# Minibinder design against a Leptospira four-helix bundle copper-binding protein

Target sequence: MNRKQFVTNSAALFAGASLLSNLAAEDHKHDPSMKMSSGNSKYSKALMSAIHCKLAAELCLSHCISEMAGGDKSLGSCASSTKEVIAACDAFISLASQNSSFTKKSAQLCAEICQSCAKECKKHADHHKECKDCMESCLSCAKEMAKV

Starting binder sequence: SLSFEEYYRMSADEMFAYIRYLLRNGRIDRDEYDLLYRVTRELRRRLSPVELRFAFAYIMVGMLQ

Co-folded model of the target and the binder:
Amino acid sequence: MNRKQFVTNSAALFAGASLLSNLAAEDHKHDPSMKMSSGNSKYSKALMSAIHCKLAAELCLSHCISEMAGGDKSLGSCASSTKEVIAACDAFISLASQNSSFTKKSAQLCAEICQSCAKECKKHADHHKECKDCMESCLSCAKEMAKV
Amino acid sequence: SLSFEEYYRMSADEMFAYIRYLLRNGRIDRDEYDLLYRVTRELRRRLSPVELRFAFAYIMVGMLQ
């Protein structure tokens, strides 16, 4: 897959296949070979949300570890909650990618874990950007998981 | 090139500035620049700020590897 193909396929995953028609309208020479079906997964929005939320949780966890190593022990519950989110998002990503019969149950658990983590991260969001980012990503992810 | 985290922390204005930097420094060609610019603009219109940052970081790491 070449660079341009990667960029257009990735954009369609994040924003939906309708993005491709806007790009095609501006570059008629490119479009027939760039028509991709990579945004057609039944769970594509939820999958991208889980991937995004996992990353935000990883960054928040790393920040929490660094702050606790520096003496701020108040971040322990936030750190534990981000580890739970990472596990739940990984499970959902694997199950949804294979269209498992367990995908809906995984989404329900992931939503509850994300909501719990968002509550923990909110306590630190005013003073820790990584906690604010994680809280927002968890709330968005829980919303998408509820639609699965 | 930057890490995923470094891309993820960019504002939208910084994203466009970085795409221009890549072209100016020969890291991408004119066709890649035009595509990245249009894609980033369309993603900005359609995604929340947090979603845009993730999408941009994902695209940059994957494209420049």
């Amino acid at each position: 897959m070449n660079r341009k193909q990667f960029v257009t396929n990735s954009a369609a995953l994040f924003a939906g296949a309708s993005l491709l028609s806007n790009l095609a309208a501006e570059d008629h020479k490119h479009d027939p070979s760039m028509k991709m079906s990579s945004g057609n997964s039944k769970y594509s929005k939820a999958l991208m949300s889980a991937i995004h939320c996992k990353l935000a949780a990883e960054l928040c966890l790393s920040h929490c570890i660094s702050e606790m190593a520096g003496g701020d022990k108040s971040l322990g519950s936030c750190a534990s909650s981000t580890k739970e989110v990472i596990a739940a998002c990984d499970a959902f990503i694997s199950l949804a990618s294979q269209n498992s019969s367990f995908t809906k149950k995984s989404a329900q658990l992931c939503a509850e874990i994300c909501q719990s983590c968002a509550k923990e991260c909110k306590k630190h969001a005013d003073h820790h950007k990584e906690c604010k980012d994680c809280m927002e990503s968890c709330l968005s992810c829980a919303k998408e998981m509820a639609k699965v | 090139s930057l890490s995923f985290e470094e891309y993820y922390r960019m504002s939208a204005d910084e994203m466009f500035a970085y795409i221009r930097y890549l072209l100016r420094n020969g890291r991408i060609d004119r066709d890649e620049y035009d595509l990245l610019y249009r894609v980033t603009r369309e993603l900005r219109r359609r995604l929340s700020p947090v979603e845009l940052r993730f999408a941009f970081a994902y695209i940059m790491v994957g494209m420049l590897q």

All structures here are predicted, and the binding outcomes are computed from them rather than measured.

## Binder helix 2 and its neighbours

Step 1 makes L43→F and R46→H in binder helix 3. For predicted binding to the target, the pair is inconsequential. Neither the starting design nor the variant settles into a reliable position on the target, so there are no contacts to compare. The starting design remains the current lead.

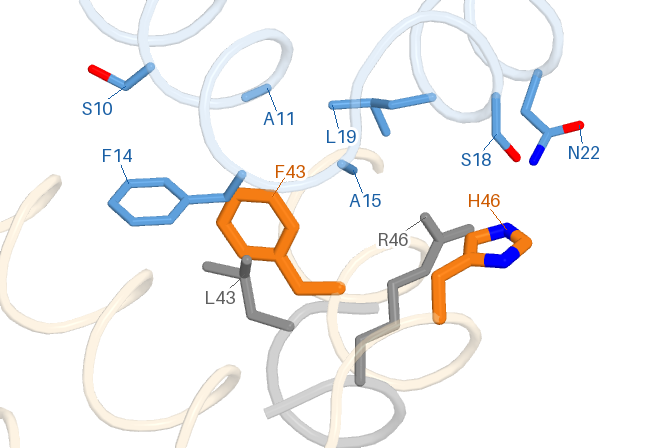
L43→F and R46→H near target A11, A15, S18 and L19, with old side chains in gray, new ones in orange and target residues in blue. Throughout, dashed lines are the polar contacts of just the one model drawn; only those that persist from model to model count as bonds in the text.

In step 2, when A17→V and R20→Y are introduced into helix 2 of the current lead, predicted binding improves greatly. The binder now takes up a defined position, with V17 against target L47 and I51, and Y20 against target P32, M36, S41 and S44. Valine plausibly covers the hydrophobic patch better than alanine, while tyrosine offers a broad ring in place of a flexible, charged chain. Their separate contributions are unknown, and both are carried forward.

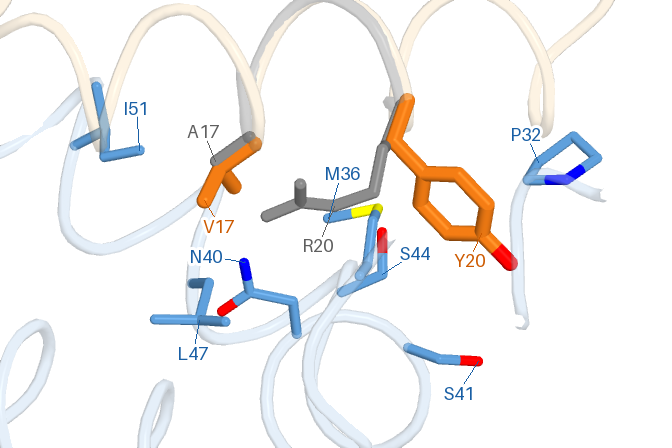
R20→Y and A17→V near target P32, M36, S41, S44, L47 and I51, with the old binder laid onto the new pose.

Step 3 combines Y18→H in helix 2, D34→V in helix 3 and Y58→H in helix 4. Introduced into this binder, they severely impair modelled binding. In the lead, Y18 rests on target M48, Y58 lies across target F6, S10 and F14, and D34 only grazes target H30. The variant can no longer be placed reliably. Smaller, more polar histidines may cover these largely hydrophobic surfaces poorly. The edits are dropped.

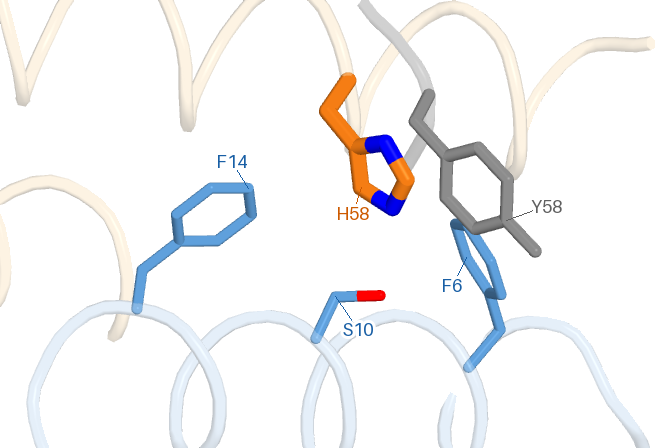
Y58→H beside target F6, S10 and F14.

## Binder helix 3 around position 42

Step 4 makes V39→M, R41→Y and E42→T, all in helix 3. As far as predicted binding goes, the set is detrimental. M39 keeps valine's contacts with target V7 and A11 but loses target L23. Y41 trades a salt bridge with target E26 for packing against target D31. T42 still meets target L19 but lacks the hydrogen bond to target N22. The lost polar links may outweigh a new contact between binder I59 and target A11, and the lead stands.

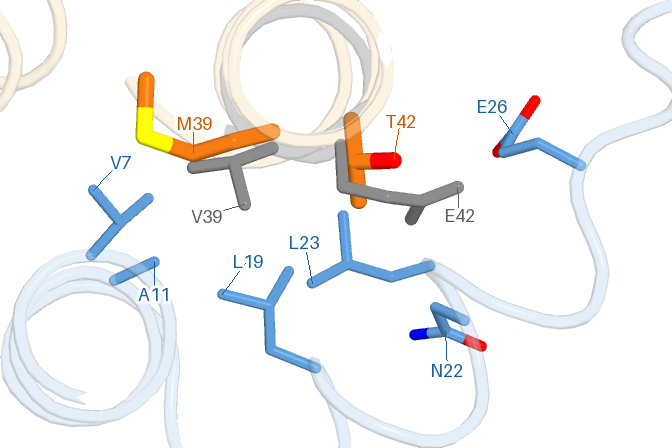
E42→T and V39→M among target V7, A11, L19, N22, L23 and E26.

In step 5, what L2→M, L35→G and E42→K produce is much weaker predicted binding. K42 looks favourable locally: it keeps target L19 and N22 and turns a like-charge approach to target E26 into a salt bridge. However, G35 gives up leucine's packing on target K4 and V7, and M2, near the binder's N-terminus, leaves target H52. Glycine may also destabilize helix 3. The added salt bridge does not rescue the set, which is discarded.

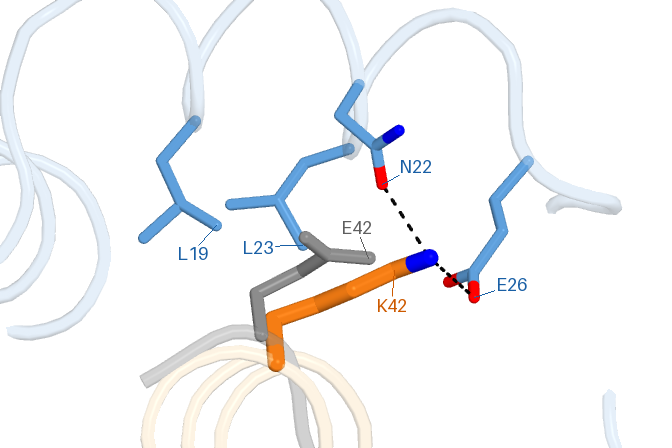
E42→K near target L19, N22, L23 and E26.

## The ends of binder helices 2 and 4

Step 6 makes Y21→L and N25→Q in helix 2 and M63→L in helix 4. For binding to the target, these are predicted to be beneficial. Where Y21 meets only target M48, L21 reaches target S44, L47 and M48, suggesting that a branched aliphatic chain fits this patch better. Q25 brushes target M48, and L63 keeps methionine's contacts with target R3 and V7. Nearby, binder R24 gains target S41 while Y20 loses target S44. All three edits enter the current lead and share the credit.

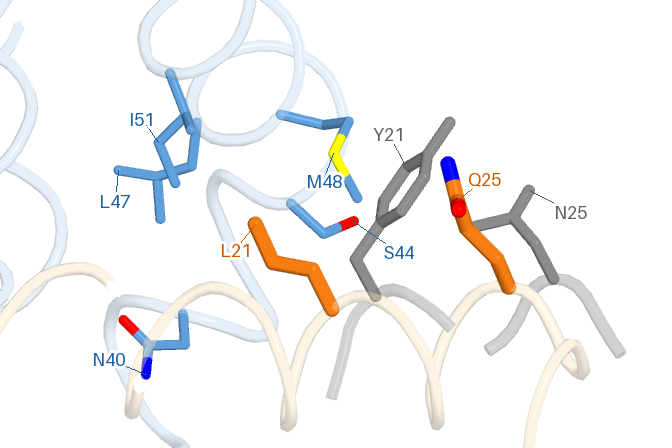
Y21→L and N25→Q near target S44, L47 and M48.

In step 7, when E14→A in helix 2 and L52→F in helix 4 enter the current lead, computed binding declines sharply. E14 forms a salt bridge with target K54, though it also lies near the like-charged target D90. A14 has neither interaction and only skims target I51. Position 52 makes no lasting contact with either side chain. The binder shifts, and its L2 and E6 come away from target H52, L55 and L59, which may account for the decline. The lead is unchanged.

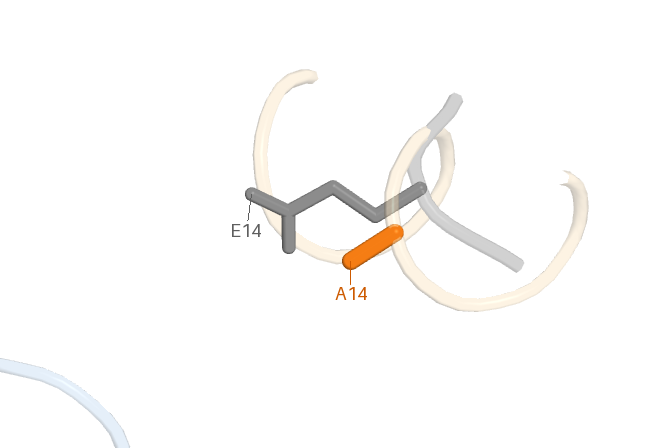
E14→A with the old binder laid onto the new pose and no target residue close enough to be drawn.

## Binder helices 1 to 3 and their charged positions

Step 8 combines E6→L in helix 1 with E42→D and L43→M in helix 3. In this binder, they impair predicted binding. L6 touches the same target L55 and L59 as glutamate does. D42 retains the charge but loses the hydrogen bond to target N22, perhaps because it is one carbon shorter. M43 keeps target A11 and loses target L19. A new hydrogen bond from binder R46 to the backbone of target A15 apparently does not compensate, and nothing is kept.

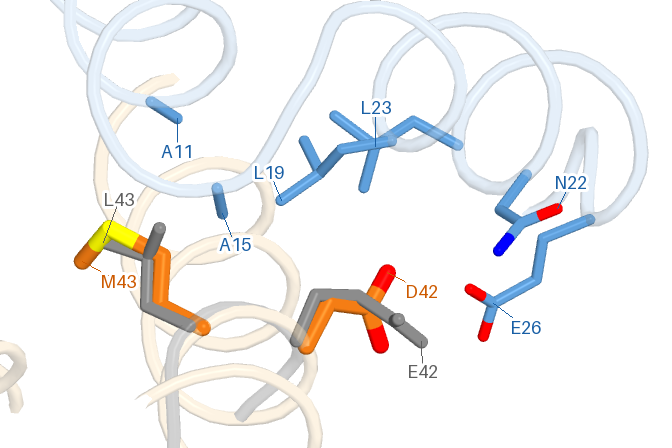
E42→D and L43→M near target A11, L19, N22 and E26.

Step 9 makes R9→K in helix 1, with E32→D and E42→F in helix 3. As far as modelled binding goes, they are highly detrimental. In the lead, R9 lies against target E58 and L59, E32 pairs with target R3, and E42 hydrogen-bonds to target N22. The variant has no dependable binding position and is rejected. Phenylalanine cannot supply that hydrogen bond, and even the charge-preserving swaps alter reach, so any of the three could contribute.

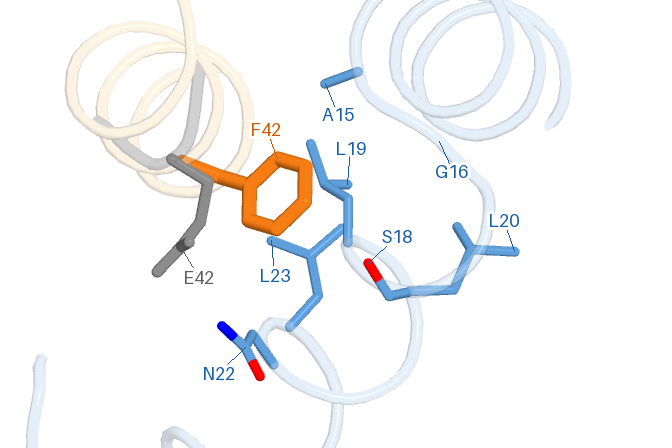
E42→F near target S18, L19, N22 and L23, with the variant laid onto the earlier design's pose.

In step 10, what E6→R in helix 1 and L21→W in helix 2 produce is far weaker computed binding. R6 has only a glancing contact with target L55, where glutamate lies against both target L55 and L59. W21 keeps target M48 but loses target S44 and L47, echoing the original tyrosine. A bulky ring may hold helix 2 away, since binder R24 also loses its hydrogen bond to the backbone of target S41. Neither edit is kept.

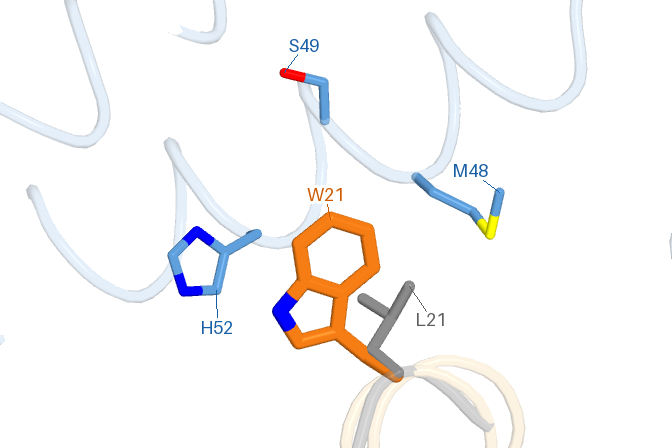
L21→W near target M48, S49 and H52, with the old binder laid onto the new pose.

Step 11 places E5→R, L22→M and L36→A in helices 1, 2 and 3 respectively. For predicted binding, the combination is very harmful. R5 still rests on target L59, and M22 makes fuller contact with target M48 than leucine does. The clearest loss is in helix 3, where A36 no longer reaches target V7 and neighbouring L35 leaves target T8. Thinner hydrophobic packing there is one possible cause. The lead stays as it is.

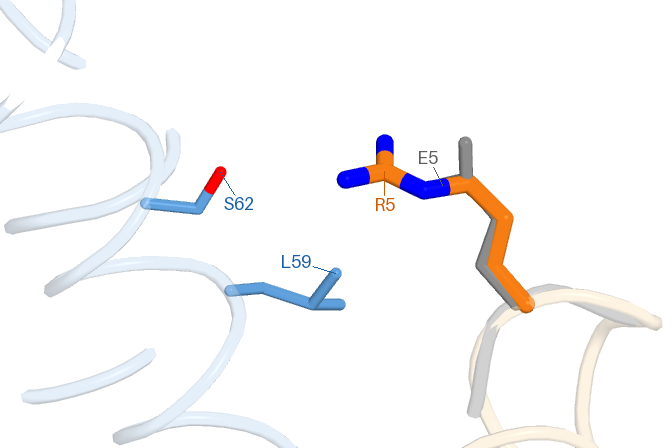
E5→R beside target L59 and S62.

## The target's N-terminal helix

In step 12, when E6→L in helix 1 joins V39→N and R46→I in helix 3, predicted binding declines steeply. L6 again preserves the existing contacts. N39 hydrogen-bonds to the backbone of target V7, but putting an amide against target A11 and L23 probably carries a desolvation cost. R46 lies along target A15 and L19 and hydrogen-bonds to target S18, whereas I46 scarcely reaches target A15. A new salt bridge between binder D31 and target K4 is not enough, and the set is dropped.

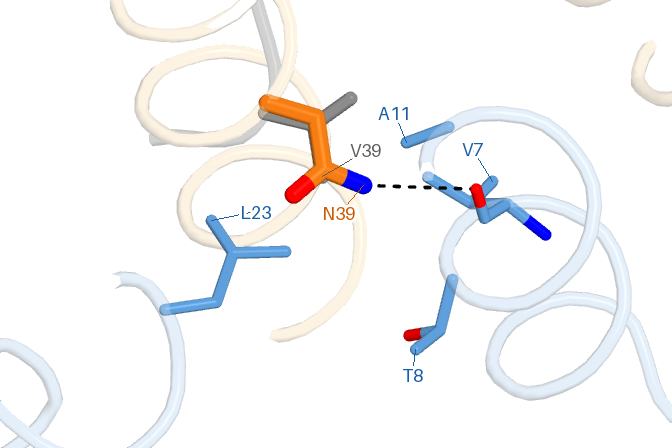
V39→N among target V7, T8, A11 and L23.

Step 13 combines E32→N in helix 3, L47→Q in the following loop and A55→I in helix 4. Introduced into this binder, they strongly impair expected binding. N32 loses the salt bridge with target R3, and polar Q47 gives up leucine's packing on target F14 and A15. The binder shifts, with I55 meeting target G16 and L20 instead of target F14. The larger side chain may not fit where alanine sits against that ring. None is retained.

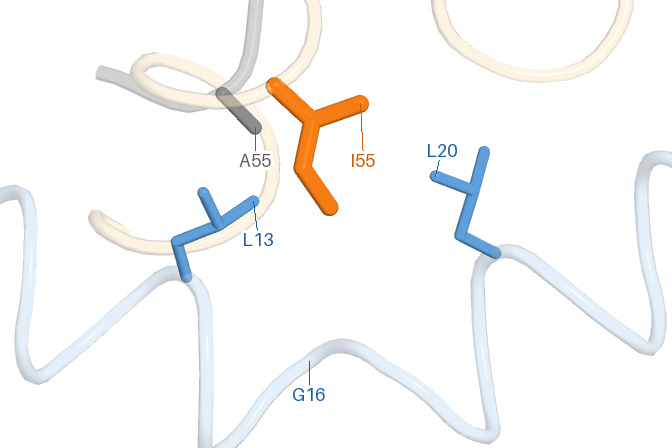
A55→I near target L13, G16 and L20, with the old binder laid onto the new pose.

Step 14 makes L35→I and R46→A in helix 3 and I59→A in helix 4. As far as predicted binding goes, they are very detrimental. I35 retains leucine's contacts with target K4, V7 and T8, so the alanines are the likelier cause. A46 loses target S18 and L19, while A59 replaces firm packing on target V7 and S10 with faint contact at target F6 and S10. The current lead holds.

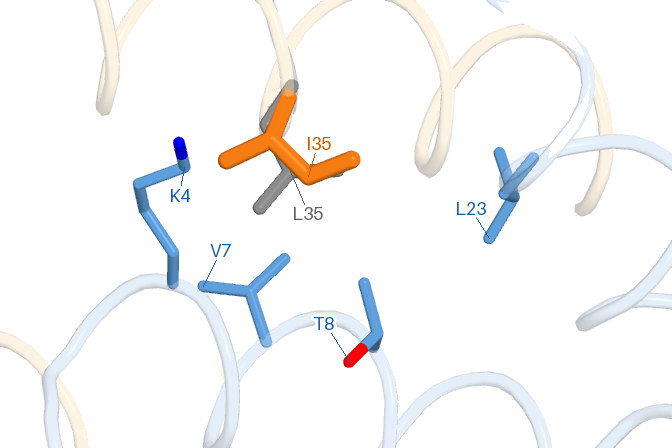
L35→I among target K4, V7, T8 and L23.

In step 15, what Y18→M in helix 2 and L36→V and R46→I in helix 3 produce is much weaker modelled binding. V36 still meets target V7, but M18 leaves target M48, and I46 again lacks arginine's contacts with target S18 and L19. Binder L2 and E6 also lose their packing. The result is consistent with position 46 needing both length and a polar tip, although the lost tyrosine may matter too. The edits are discarded.

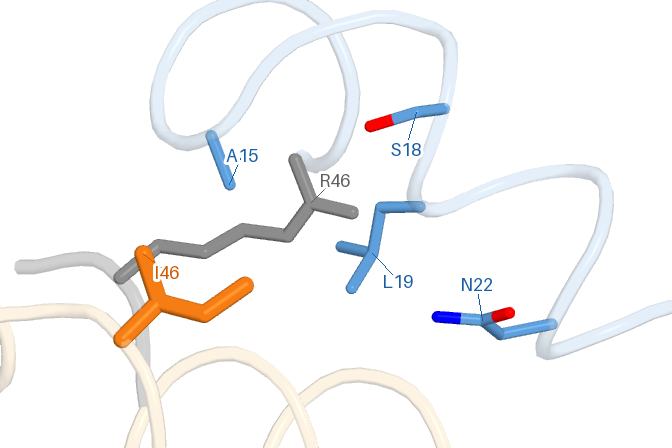
R46→I near target A15, S18, L19 and N22.

## Binder helix 2 and surrounding positions

Step 16 makes E14→A in helix 2, with L52→F and F56→W in helix 4. For predicted binding to the target, the trio is beneficial. A14 gives up the salt bridge with target K54, avoids the like charge of target D90 and nestles against target I51 and I93. Binder D13 gains a hydrogen bond to target S94, and R9 a backbone hydrogen bond with target K54, although some packing near the binder's N-terminus is lost.

This variant differs from that of step 7 only by F56→W, so tryptophan makes the difference in this background. Yet neither F52 nor W56 holds a steady contact with the target, and the contacts do not explain how it acts. An effect on the binder's internal packing is one possibility. All three edits join the current lead.

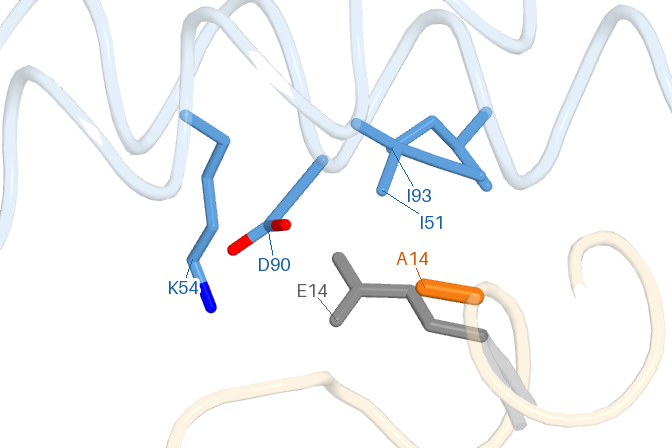
E14→A among target I51, K54, D90 and I93.

In step 17, when S11→M in the loop before helix 2 and L35→V in helix 3 are introduced, computed binding declines drastically. In the lead, S11 lies at the fringe of target K54 and D90, and L35 rests on target K4 and V7. The variant finds no convincing placement and is rejected. Valine is shorter and less suited to helices, and methionine may disturb the loop, but the cause is unresolved.

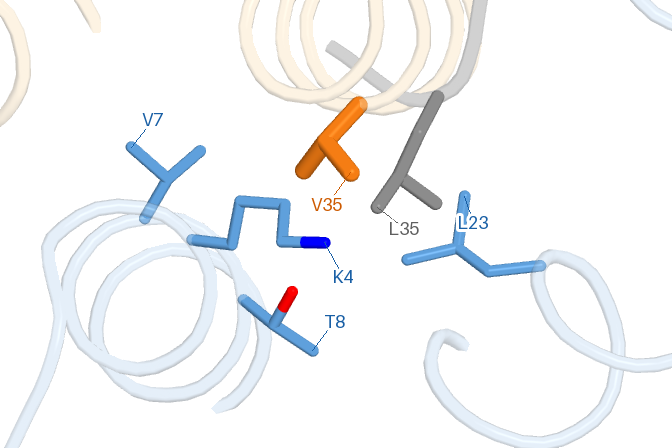
L35→V near target K4, V7, T8 and L23.

Step 18 combines Y18→H and Y20→E in helix 2 with F54→H in helix 4. In this binder, they greatly impair predicted binding. H18 loses tyrosine's close packing on target M48 and I51. E20 meets target P32 and M36 in place of target S37, N40 and S41, and H54 no longer holds target F14. Making three aromatic positions smaller and more polar probably removes too much packing surface. The edits are dropped.

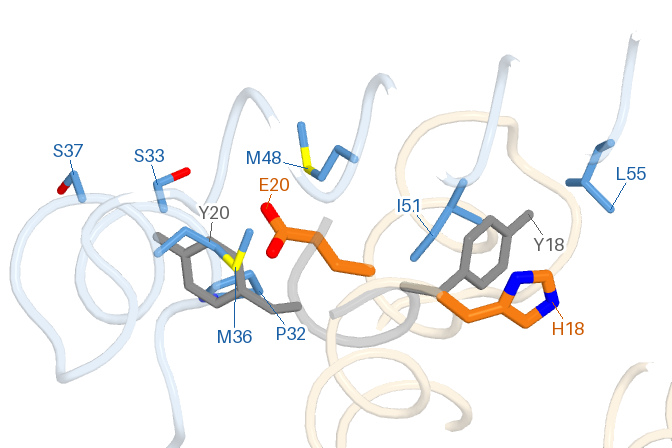
Y20→E and Y18→H near target P32, M36, S37, M48, I51 and L55.

## The whole interface

The best design is the lead from step 16, with far better predicted binding than the start. It carries E14→A, A17→V, R20→Y, Y21→L, N25→Q, L52→F, F56→W and M63→L.

Final binder sequence: SLSFEEYYRMSADAMFVYIYLLLRQGRIDRDEYDLLYRVTRELRRRLSPVEFRFAWAYIMVGLLQ

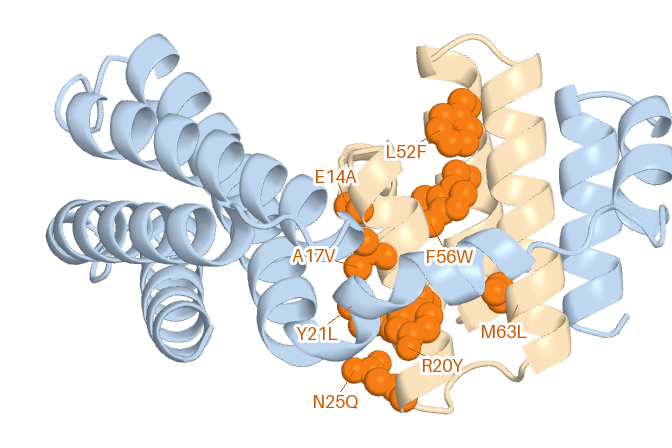
The final complex, with the target in pale blue, the binder in pale orange and side chains that differ from the start as orange spheres.

The predictions favor a binder that covers two hydrophobic patches and makes polar contacts around their edges. Because the edits come in groups, most preferences at single positions are inferences.

At target L47, M48, I51 and I93, they favor compact nonpolar side chains on binder helix 2 (A14, V17 and L21) alongside aromatic Y18, with Y20 on the adjacent polar surface. A14 and F52 are favored only in the company of W56. Along target V7, A11, F14 and A15, they favor aliphatic binder residues at L35, L36, V39, L43, L47 and I59, rings at F54 and Y58, and a small A55. At the edges, long polar side chains suit the models: binder R9 reaches target E58, E32 reaches target R3, E42 reaches target N22 and R46 reaches target S18.

The predictions disfavor combinations that put histidine in place of the interface aromatics, a large ring at binder position 21 or polar groups at positions 39 and 47. The same holds for those that replace L35 or E42, or shorten L36, R46 or I59, even when a new salt bridge appears in return.